Biochemist: The target is the POTRA domain of outer membrane protein assembly factor BamA, from Neisseria meningitidis serogroup B: PTIGSLNITGAKMLQNDAIKKNLESFGLAQSQYFNQATLNQAVAGLKEEYLGRGKLNIQITPKVTKLARNRVDIDITIDEG

The starting antibody Fv, numbered sequentially along each chain, is: VH: QVQLVQSGAEVKKPGSSVKVSCKASGGSIRRYSISWVRQAPGQGLEWMGWIHLLFSHINYAQKFQGRVIITADESSNTAYMELNSLKSEDTAVYYCAKSDAGVFTPDDDDPNWGFDIWGQGTMVTVSS VL: DIVLTQTPLSLPVSLGDQASISCRSSQSVVFSDGKSYLHWYLQKPGQSPKLLIYKASNRASGVPDRFSGSGSGTDFTLKISRVEAEDLGVYFCSQYTYAPQITFGAGTKLELK

Here is the predicted structure of the unmutated complex.
Amino acid sequence: PTIGSLNITGAKMLQNDAIKKNLESFGLAQSQYFNQATLNQAVAGLKEEYLGRGKLNIQITPKVTKLARNRVDIDITIDEG
Amino acid sequence: QVQLVQSGAEVKKPGSSVKVSCKASGGSIRRYSISWVRQAPGQGLEWMGWIHLLFSHINYAQKFQGRVIITADESSNTAYMELNSLKSEDTAVYYCAKSDAGVFTPDDDDPNWGFDIWGQGTMVTVSS
Amino acid sequence: DIVLTQTPLSLPVSLGDQASISCRSSQSVVFSDGKSYLHWYLQKPGQSPKLLIYKASNRASGVPDRFSGSGSGTDFTLKISRVEAEDLGVYFCSQYTYAPQITFGAGTKLELK
Repeated sequence: PTIGSLNITGAKMLQNDAIKKNLESFGLAQSQYFNQATLNQAVAGLKEEYLGRGKLNIQITPKVTKLARNRVDIDITIDEG
Repeated sequence: QVQLVQSGAEVKKPGSSVKVSCKASGGSIRRYSISWVRQAPGQGLEWMGWIHLLFSHINYAQKFQGRVIITADESSNTAYMELNSLKSEDTAVYYCAKSDAGVFTPDDDDPNWGFDIWGQGTMVTVSS
Repeated sequence: DIVLTQTPLSLPVSLGDQASISCRSSQSVVFSDGKSYLHWYLQKPGQSPKLLIYKASNRASGVPDRFSGSGSGTDFTLKISRVEAEDLGVYFCSQYTYAPQITFGAGTKLELK
């Protein structure tokens, strides 16, 4: 499937738009092919970034929603604790 | 300060492969994107692909898809680029370069995404 | 692919001249944050490229203020207010706004008349 949208919410220490830009640069962007492994690795790397900044209770929850025409929307909710 | 030091020049026959190394010092390659860029004699710069270990992300330019393999070894802090099925047109200087893509710096959450540190280059000559 | 067209390809100057180099992209390089991800590099003879300007107008660390970048969207300009001998070499523009690729302009050779 291809990606319809990527949305990031909940960041306070980091900026939601900065996170979105970084993940889009890795291919999690509109019209690119969706790869679940890429999403999983992005979430893990983002969690490591928060842990390195002292956010030990970080929770990052991805949600992938199937859309028409073999597309997906990606919503990533960040709870910095 | 990050520095990138590349392996030495190589002379190769057509049809063979070359593997160029790029050793980082002054920082961990796990937290940066490492790109490979080549420059044929008298020509411009051509991006080949990149690797970002923290996000486990590898990406190749379409032209090199299927011929290039980019890897990294975190324990030796070294990135590698292997180019297979060499042709005379692959004669070039091969550079590794780092960018801040995927890095959130304390003084700016908006990294510059330019290639701010480059290796010295590795000349690869493919002679028939 | 986003094609970057640099003009001129060769720019002969005298020391002390103002120099102006253009880079035009075939598509917008404006990203979701409203900024243009267009960068400039200088490659001196026998050396690796060095970053001069990032995101259209920001000077990289250690770059003299005689270098300035401007433009947004598709049309970009690098200016050198007073050319010095150390500024001679080839200038490349580059963009990074879309996975999976990064592209470079063909280069502009800044050389003495």

Structural biologist: All the structures and binding outcomes here come from computation, and none from measurement.

Biochemist: What does heavy D109W do? Asp109, in CDR-H3, only grazes the target's Ala18.

Structural biologist: The variant is predicted to bind about as well as the starting design, which remains the parent. Trp109 finds no lasting contact, so its extra surface probably goes unused.

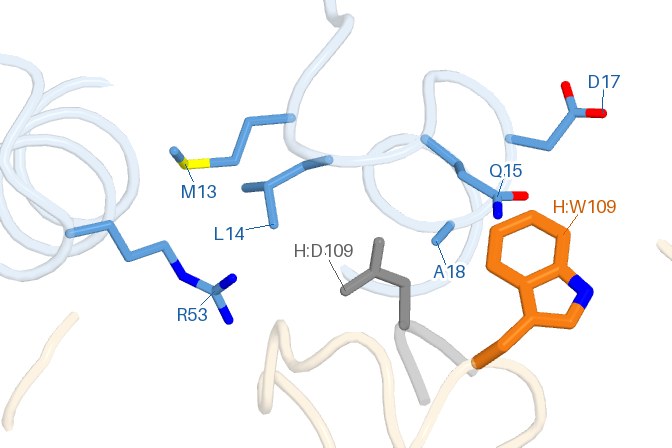
Heavy D109W near the target's Ala18, with the old side chain gray, the new one orange and target residues blue. In every panel, a dashed line is a polar contact in that particular model; the text counts only contacts that most of the models share.

Biochemist: And heavy R31M? Arg31, in CDR-H1, forms a salt bridge with the target's Glu49.

Structural biologist: Predicted binding is worse, and no reliable bound arrangement emerges. Methionine keeps much of the length but lacks the charge that Glu49 presumably needs.

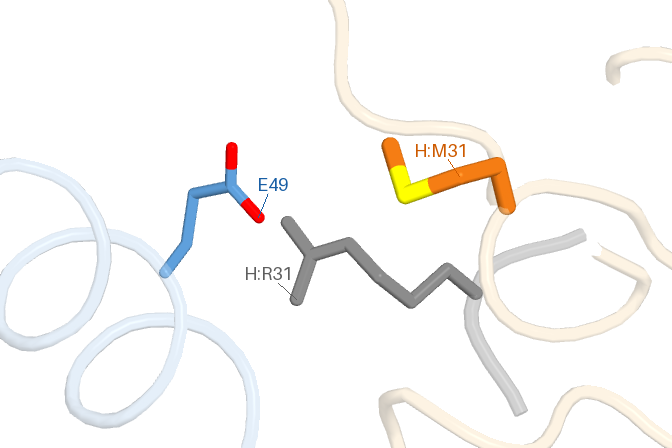
Heavy R31M with the target's Glu49.

Biochemist: Heavy Trp113, in CDR-H3, lies against Lys21, Asn22 and Ser25 on a target helix. What about W113T?

Structural biologist: It is predicted to bind worse, with its placement uncertain. Threonine is probably too small to cover that stretch of helix.

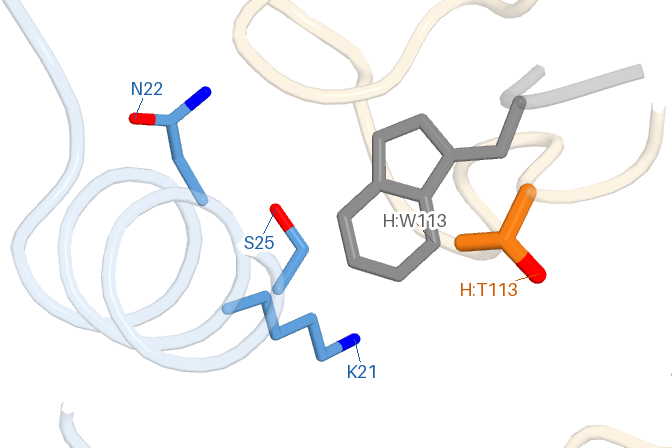
Heavy W113T with the target's Lys21, Asn22 and Ser25.

Biochemist: What if heavy R31A replaces the arginine paired with Glu49?

Structural biologist: This variant is expected to bind worse and has no dependable docking. Long and short neutral replacements both lose, which points to the positive charge.

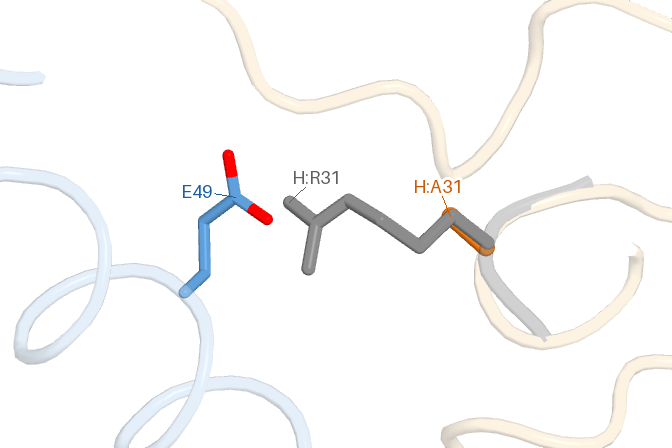
Heavy R31A, laid onto the parent's pose, with the target's Glu49.

Biochemist: Heavy Phe104, in CDR-H3, touches the target's Leu14, Ile19, Asn22, Leu46 and Glu49, and its backbone hydrogen-bonds to Arg53. How does F104V fare?

Structural biologist: Predicted binding hardly changes, so the parent stays. Valine keeps Leu14, Asn22 and the backbone bond. New contacts, heavy Pro106 with Leu14 and light Ala99 with Ser25, may offset the lost packing.

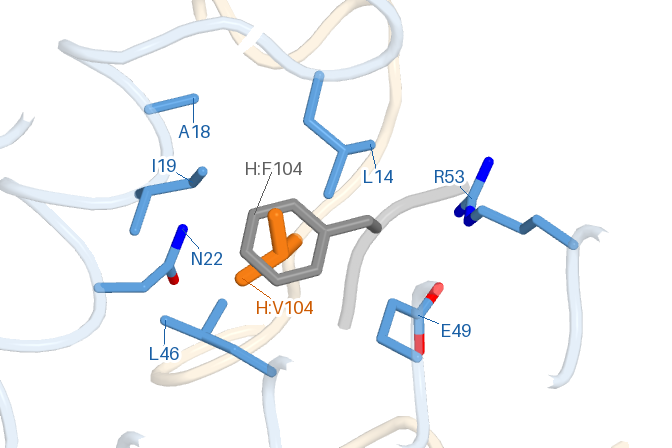
Heavy F104V among the target's Leu14, Ile19, Asn22, Leu46, Glu49 and Arg53.

Biochemist: And heavy H57Y? His57, in CDR-H2, rests on the target's Phe26 and hydrogen-bonds to its backbone.

Structural biologist: The prediction is level with the parent, so histidine stays. Tyrosine preserves both interactions, suggesting that either polar ring serves.

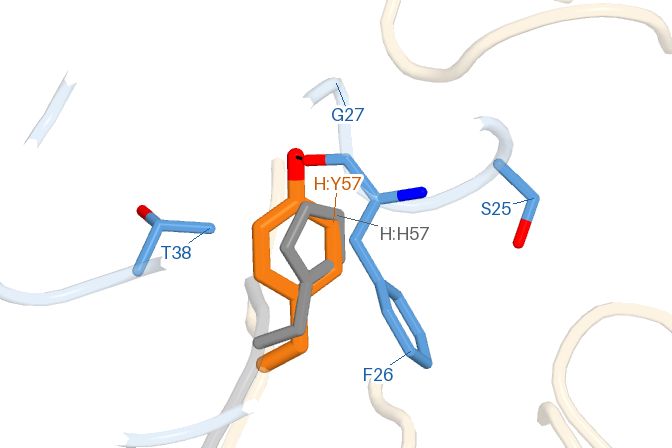
Heavy H57Y beside the target's Phe26.

Biochemist: What does heavy W113Y do where tryptophan covers Lys21, Asn22 and Ser25?

Structural biologist: It is predicted to bind much as the parent does and isn't carried forward. Tyrosine touches only Lys21, while light Ala99 gains contact with Phe26 and heavy His57 loses its hydrogen bond. An aromatic ring seems sufficient where threonine is not.

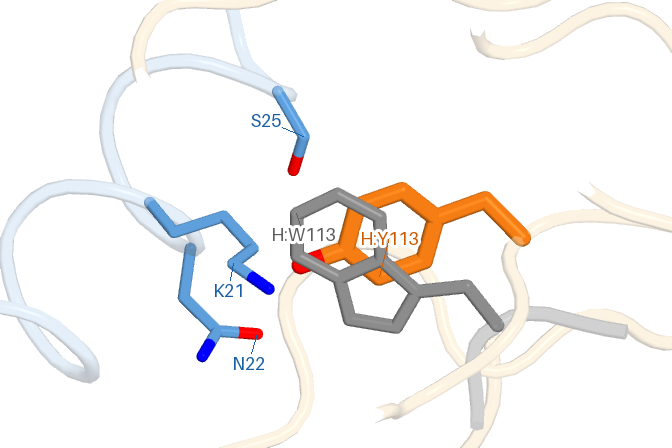
Heavy W113Y with the target's Lys21, Asn22 and Ser25.

Biochemist: The backbone of heavy Gly102, in CDR-H3, hydrogen-bonds to the target's Asn22. What happens with G102P?

Structural biologist: The variant is predicted to bind worse, without a well-defined complex. Proline adds bulk, restricts the backbone and lacks an amide hydrogen, any of which could disturb that close approach.

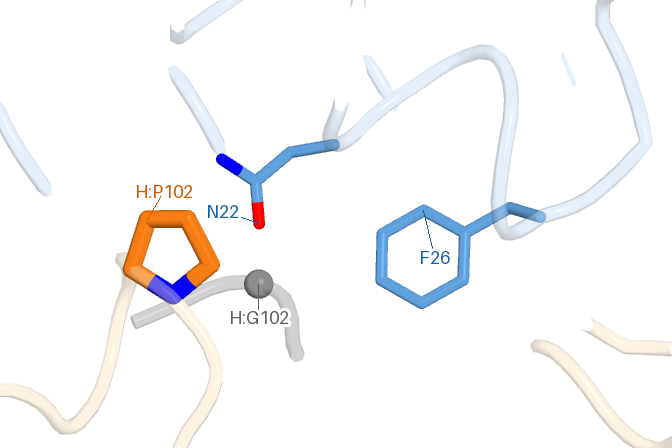
Heavy G102P, laid onto the parent's pose, near the target's Asn22 and Phe26.

Biochemist: Heavy Leu54, in CDR-H2, sits against Gly45 and Glu48 on another target helix. What about L54K?

Structural biologist: This is predicted to bind better and becomes the parent. Lysine keeps both contacts and forms a salt bridge with Glu49, while heavy Arg31 loses its own. The gain may come from one side chain supplying both packing and charge.

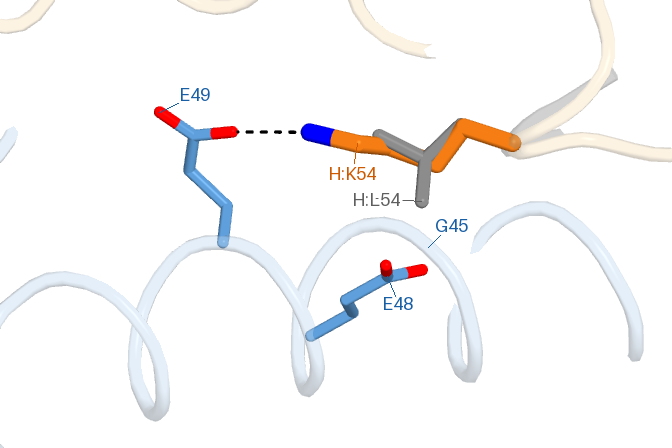
Heavy L54K with the target's Gly45, Glu48 and Glu49.

Biochemist: In this parent, heavy Trp113 touches Lys21 and Ser25. How does W113V compare?

Structural biologist: Worse binding is predicted. Valine makes no persistent contact, and light Tyr98 loses the target's Ala29. Like threonine, it probably lacks an aromatic ring's reach.

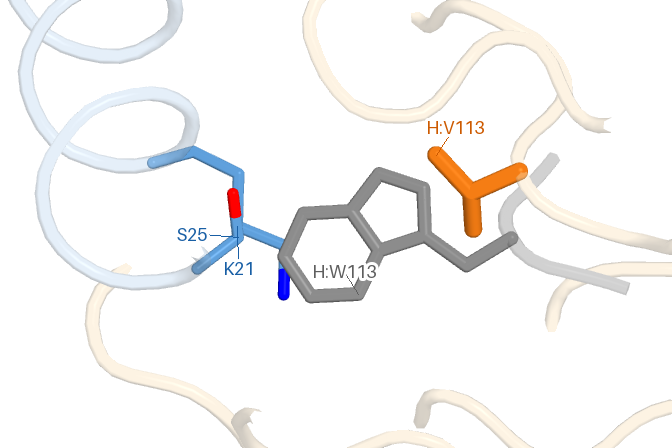
Heavy W113V with the target's Lys21 and Ser25.

Biochemist: And heavy F55L? Phe55, in CDR-H2, nestles against the target's Phe26, Ala42 and Gly45.

Structural biologist: Leucine is predicted to bind worse, and the antibody can't be placed reliably. Spanning the two helices may take a broad, flat ring rather than hydrophobicity alone.

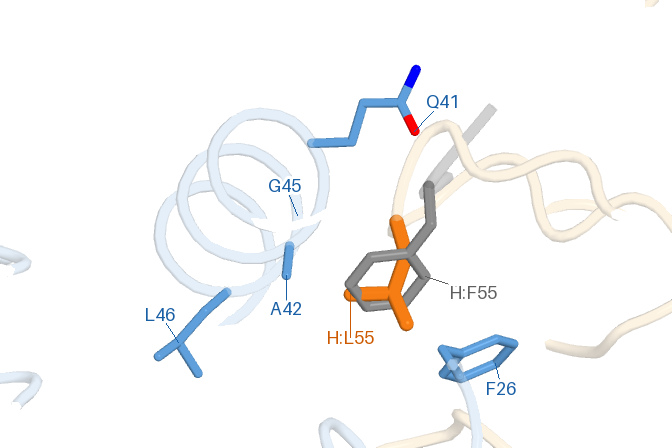
Heavy F55L with the target's Phe26, Ala42 and Gly45.

Biochemist: Heavy Arg30, in CDR-H1, forms a salt bridge with the target's Glu48. What does R30N do?

Structural biologist: Binding is expected to be worse. Asparagine makes no stable contact, probably being too short and uncharged. A separate salt bridge, from heavy Asp110 to Lys21, also disappears.

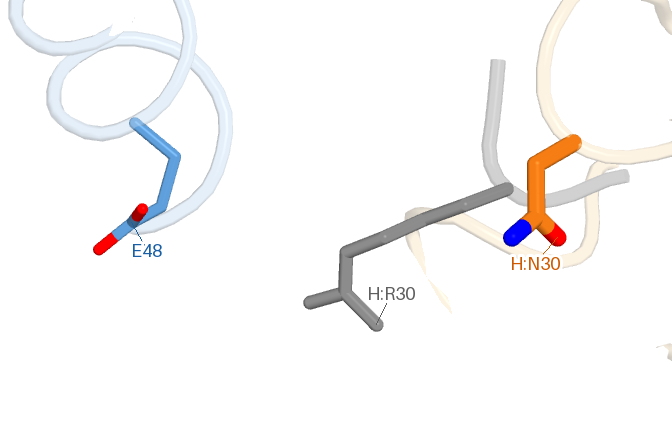
Heavy R30N with the target's Glu48.

Biochemist: What about heavy A101V? Ala101, in CDR-H3, just brushes the target's Ser25.

Structural biologist: The variant is predicted to bind far better and is the new parent. Valine reaches Phe26, and heavy Arg30 adds packing against Glu48. The two extra methyl groups probably fill a small gap beside the Phe26 ring.

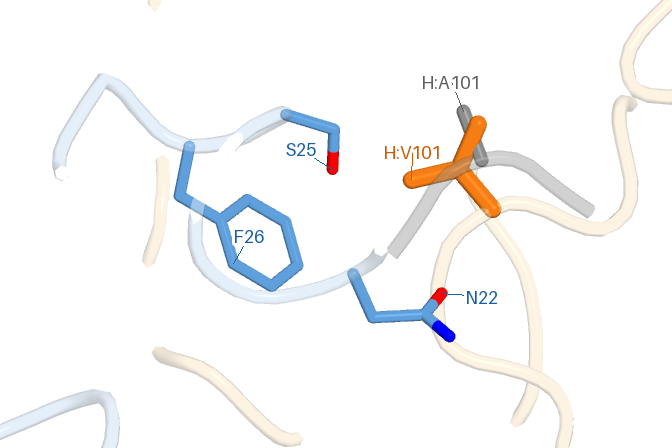
Heavy A101V with the target's Asn22, Ser25 and Phe26.

Biochemist: With heavy Val101 now against Phe26, how does V101Y fare?

Structural biologist: It is predicted to bind far worse. Tyrosine loses Phe26 and only skims Ser25, while light Tyr96 no longer lies against Ser25. The space seems to fit valine but not a large ring.

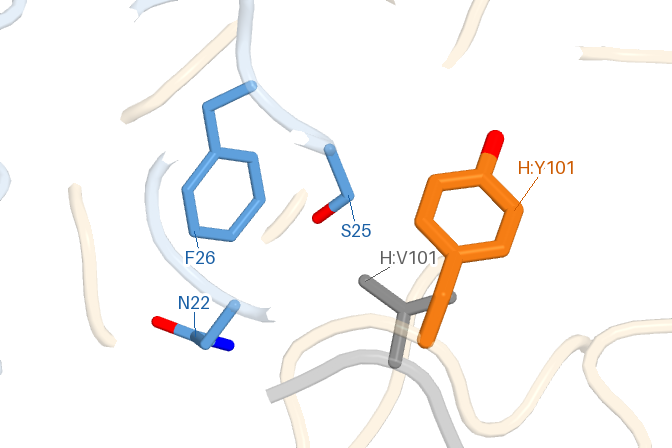
Heavy V101Y with the target's Asn22, Ser25 and Phe26.

Biochemist: Heavy Asp100, in CDR-H3, has no consistent contact with the target. What happens with D100N?

Structural biologist: Better binding is predicted, making this the parent. Asparagine has no consistent contact either, so the contacts don't explain it. Removing a negative charge might help the loop's shape or electrostatics.

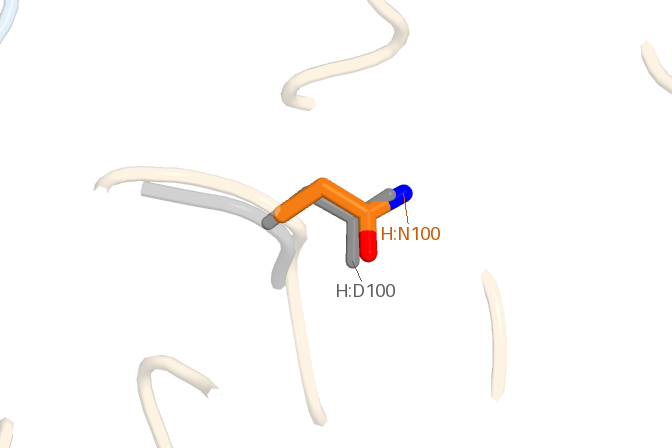
Heavy D100N, with no target residue close enough to be drawn.

Biochemist: And heavy H52Y? His52, in CDR-H2, also leans on Phe26.

Structural biologist: This variant is predicted to bind far worse. Tyrosine still touches Phe26, though heavy Trp113 loses Asn22. That hardly accounts for so large a drop, but the bigger ring may crowd its neighbours.

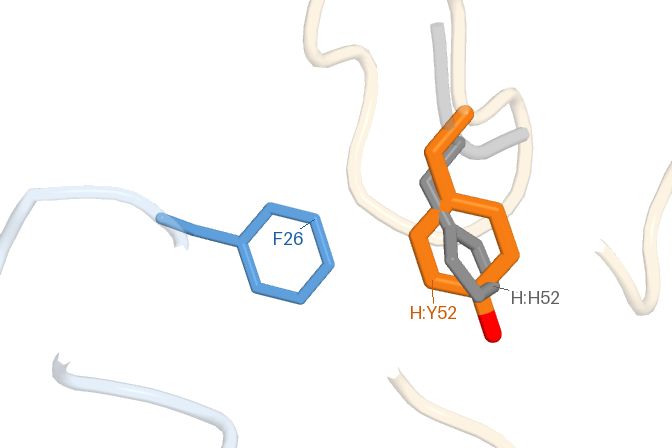
Heavy H52Y beside the target's Phe26.

Biochemist: Light Ala99, in CDR-L3, makes glancing contact with Gln32 in a target loop. What about A99P?

Structural biologist: Predicted binding is essentially unchanged, and alanine stays. Proline sits more fully against Gln32, but that contact apparently adds little.

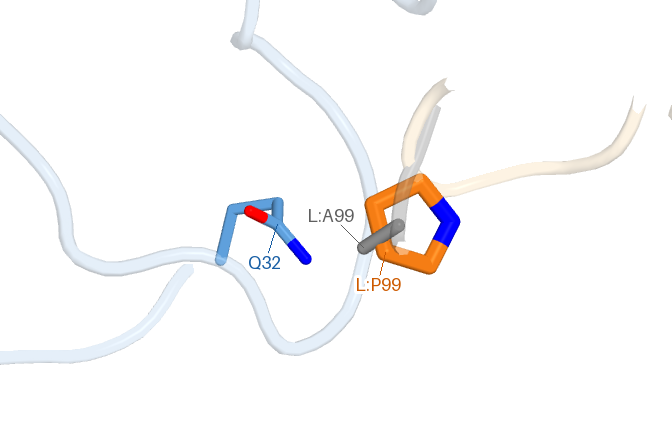
Light A99P with the target's Gln32.

Biochemist: What does heavy G102R do, where glycine's backbone bonds to Asn22?

Structural biologist: It is predicted to bind far worse, with no trustworthy bound structure. Together with proline, that suggests little room for a side chain, or a backbone shape that needs glycine.

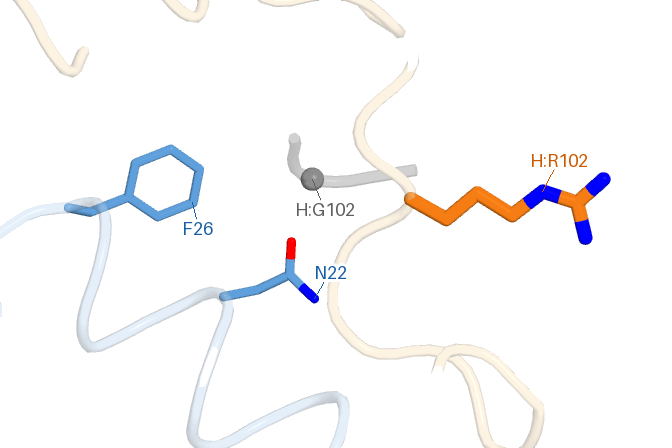
Heavy G102R, laid onto the parent's pose, near the target's Asn22 and Phe26.

Biochemist: Which design comes out best overall?

Structural biologist: The one carrying heavy L54K, A101V and D100N. It is predicted to bind far better than the start, with a confidently modelled interface. Its sequence is: VH: QVQLVQSGAEVKKPGSSVKVSCKASGGSIRRYSISWVRQAPGQGLEWMGWIHLKFSHINYAQKFQGRVIITADESSNTAYMELNSLKSEDTAVYYCAKSNVGVFTPDDDDPNWGFDIWGQGTMVTVSS VL: DIVLTQTPLSLPVSLGDQASISCRSSQSVVFSDGKSYLHWYLQKPGQSPKLLIYKASNRASGVPDRFSGSGSGTDFTLKISRVEAEDLGVYFCSQYTYAPQITFGAGTKLELK

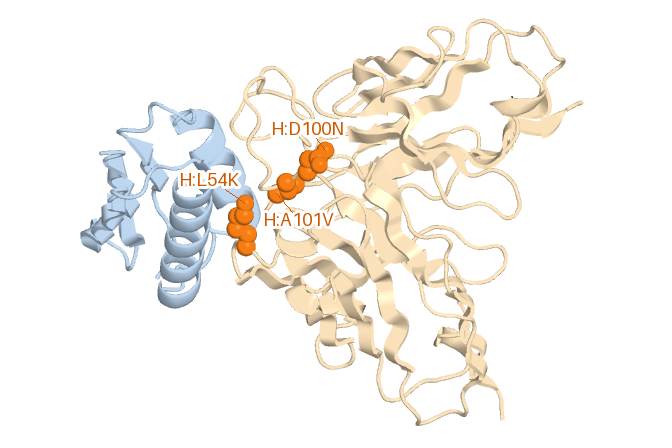
The whole final complex, with the target pale blue, the binder pale orange and the changed side chains as orange spheres.

Biochemist: So what does this target want from a binder?

Structural biologist: The predictions favor a snug enclosure of the target's Phe26 by heavy Trp50, His52, Phe55, His57 and Val101. Size seems to matter: valine at 101, histidine at 52 and phenylalanine at 55, though 57 also accepts tyrosine. They favor long, positive side chains facing Glu48 and Glu49, supplied by heavy Arg30 and Lys54.

Along the helix bearing Lys21, Asn22 and Ser25, they favor glycine at heavy 102 and an aromatic ring at heavy 113. Light Phe31, Asp33 and Tyr96 also hold that helix, but no variant tests them. Heavy 100 does better with asparagine than aspartate, while heavy 104, heavy 109 and light 99 tolerate the changes tried.

The things to avoid are tyrosine at heavy 52 or 101, leucine at 55, proline or arginine at 102, small side chains at 113, and leaving either glutamate without a positive partner.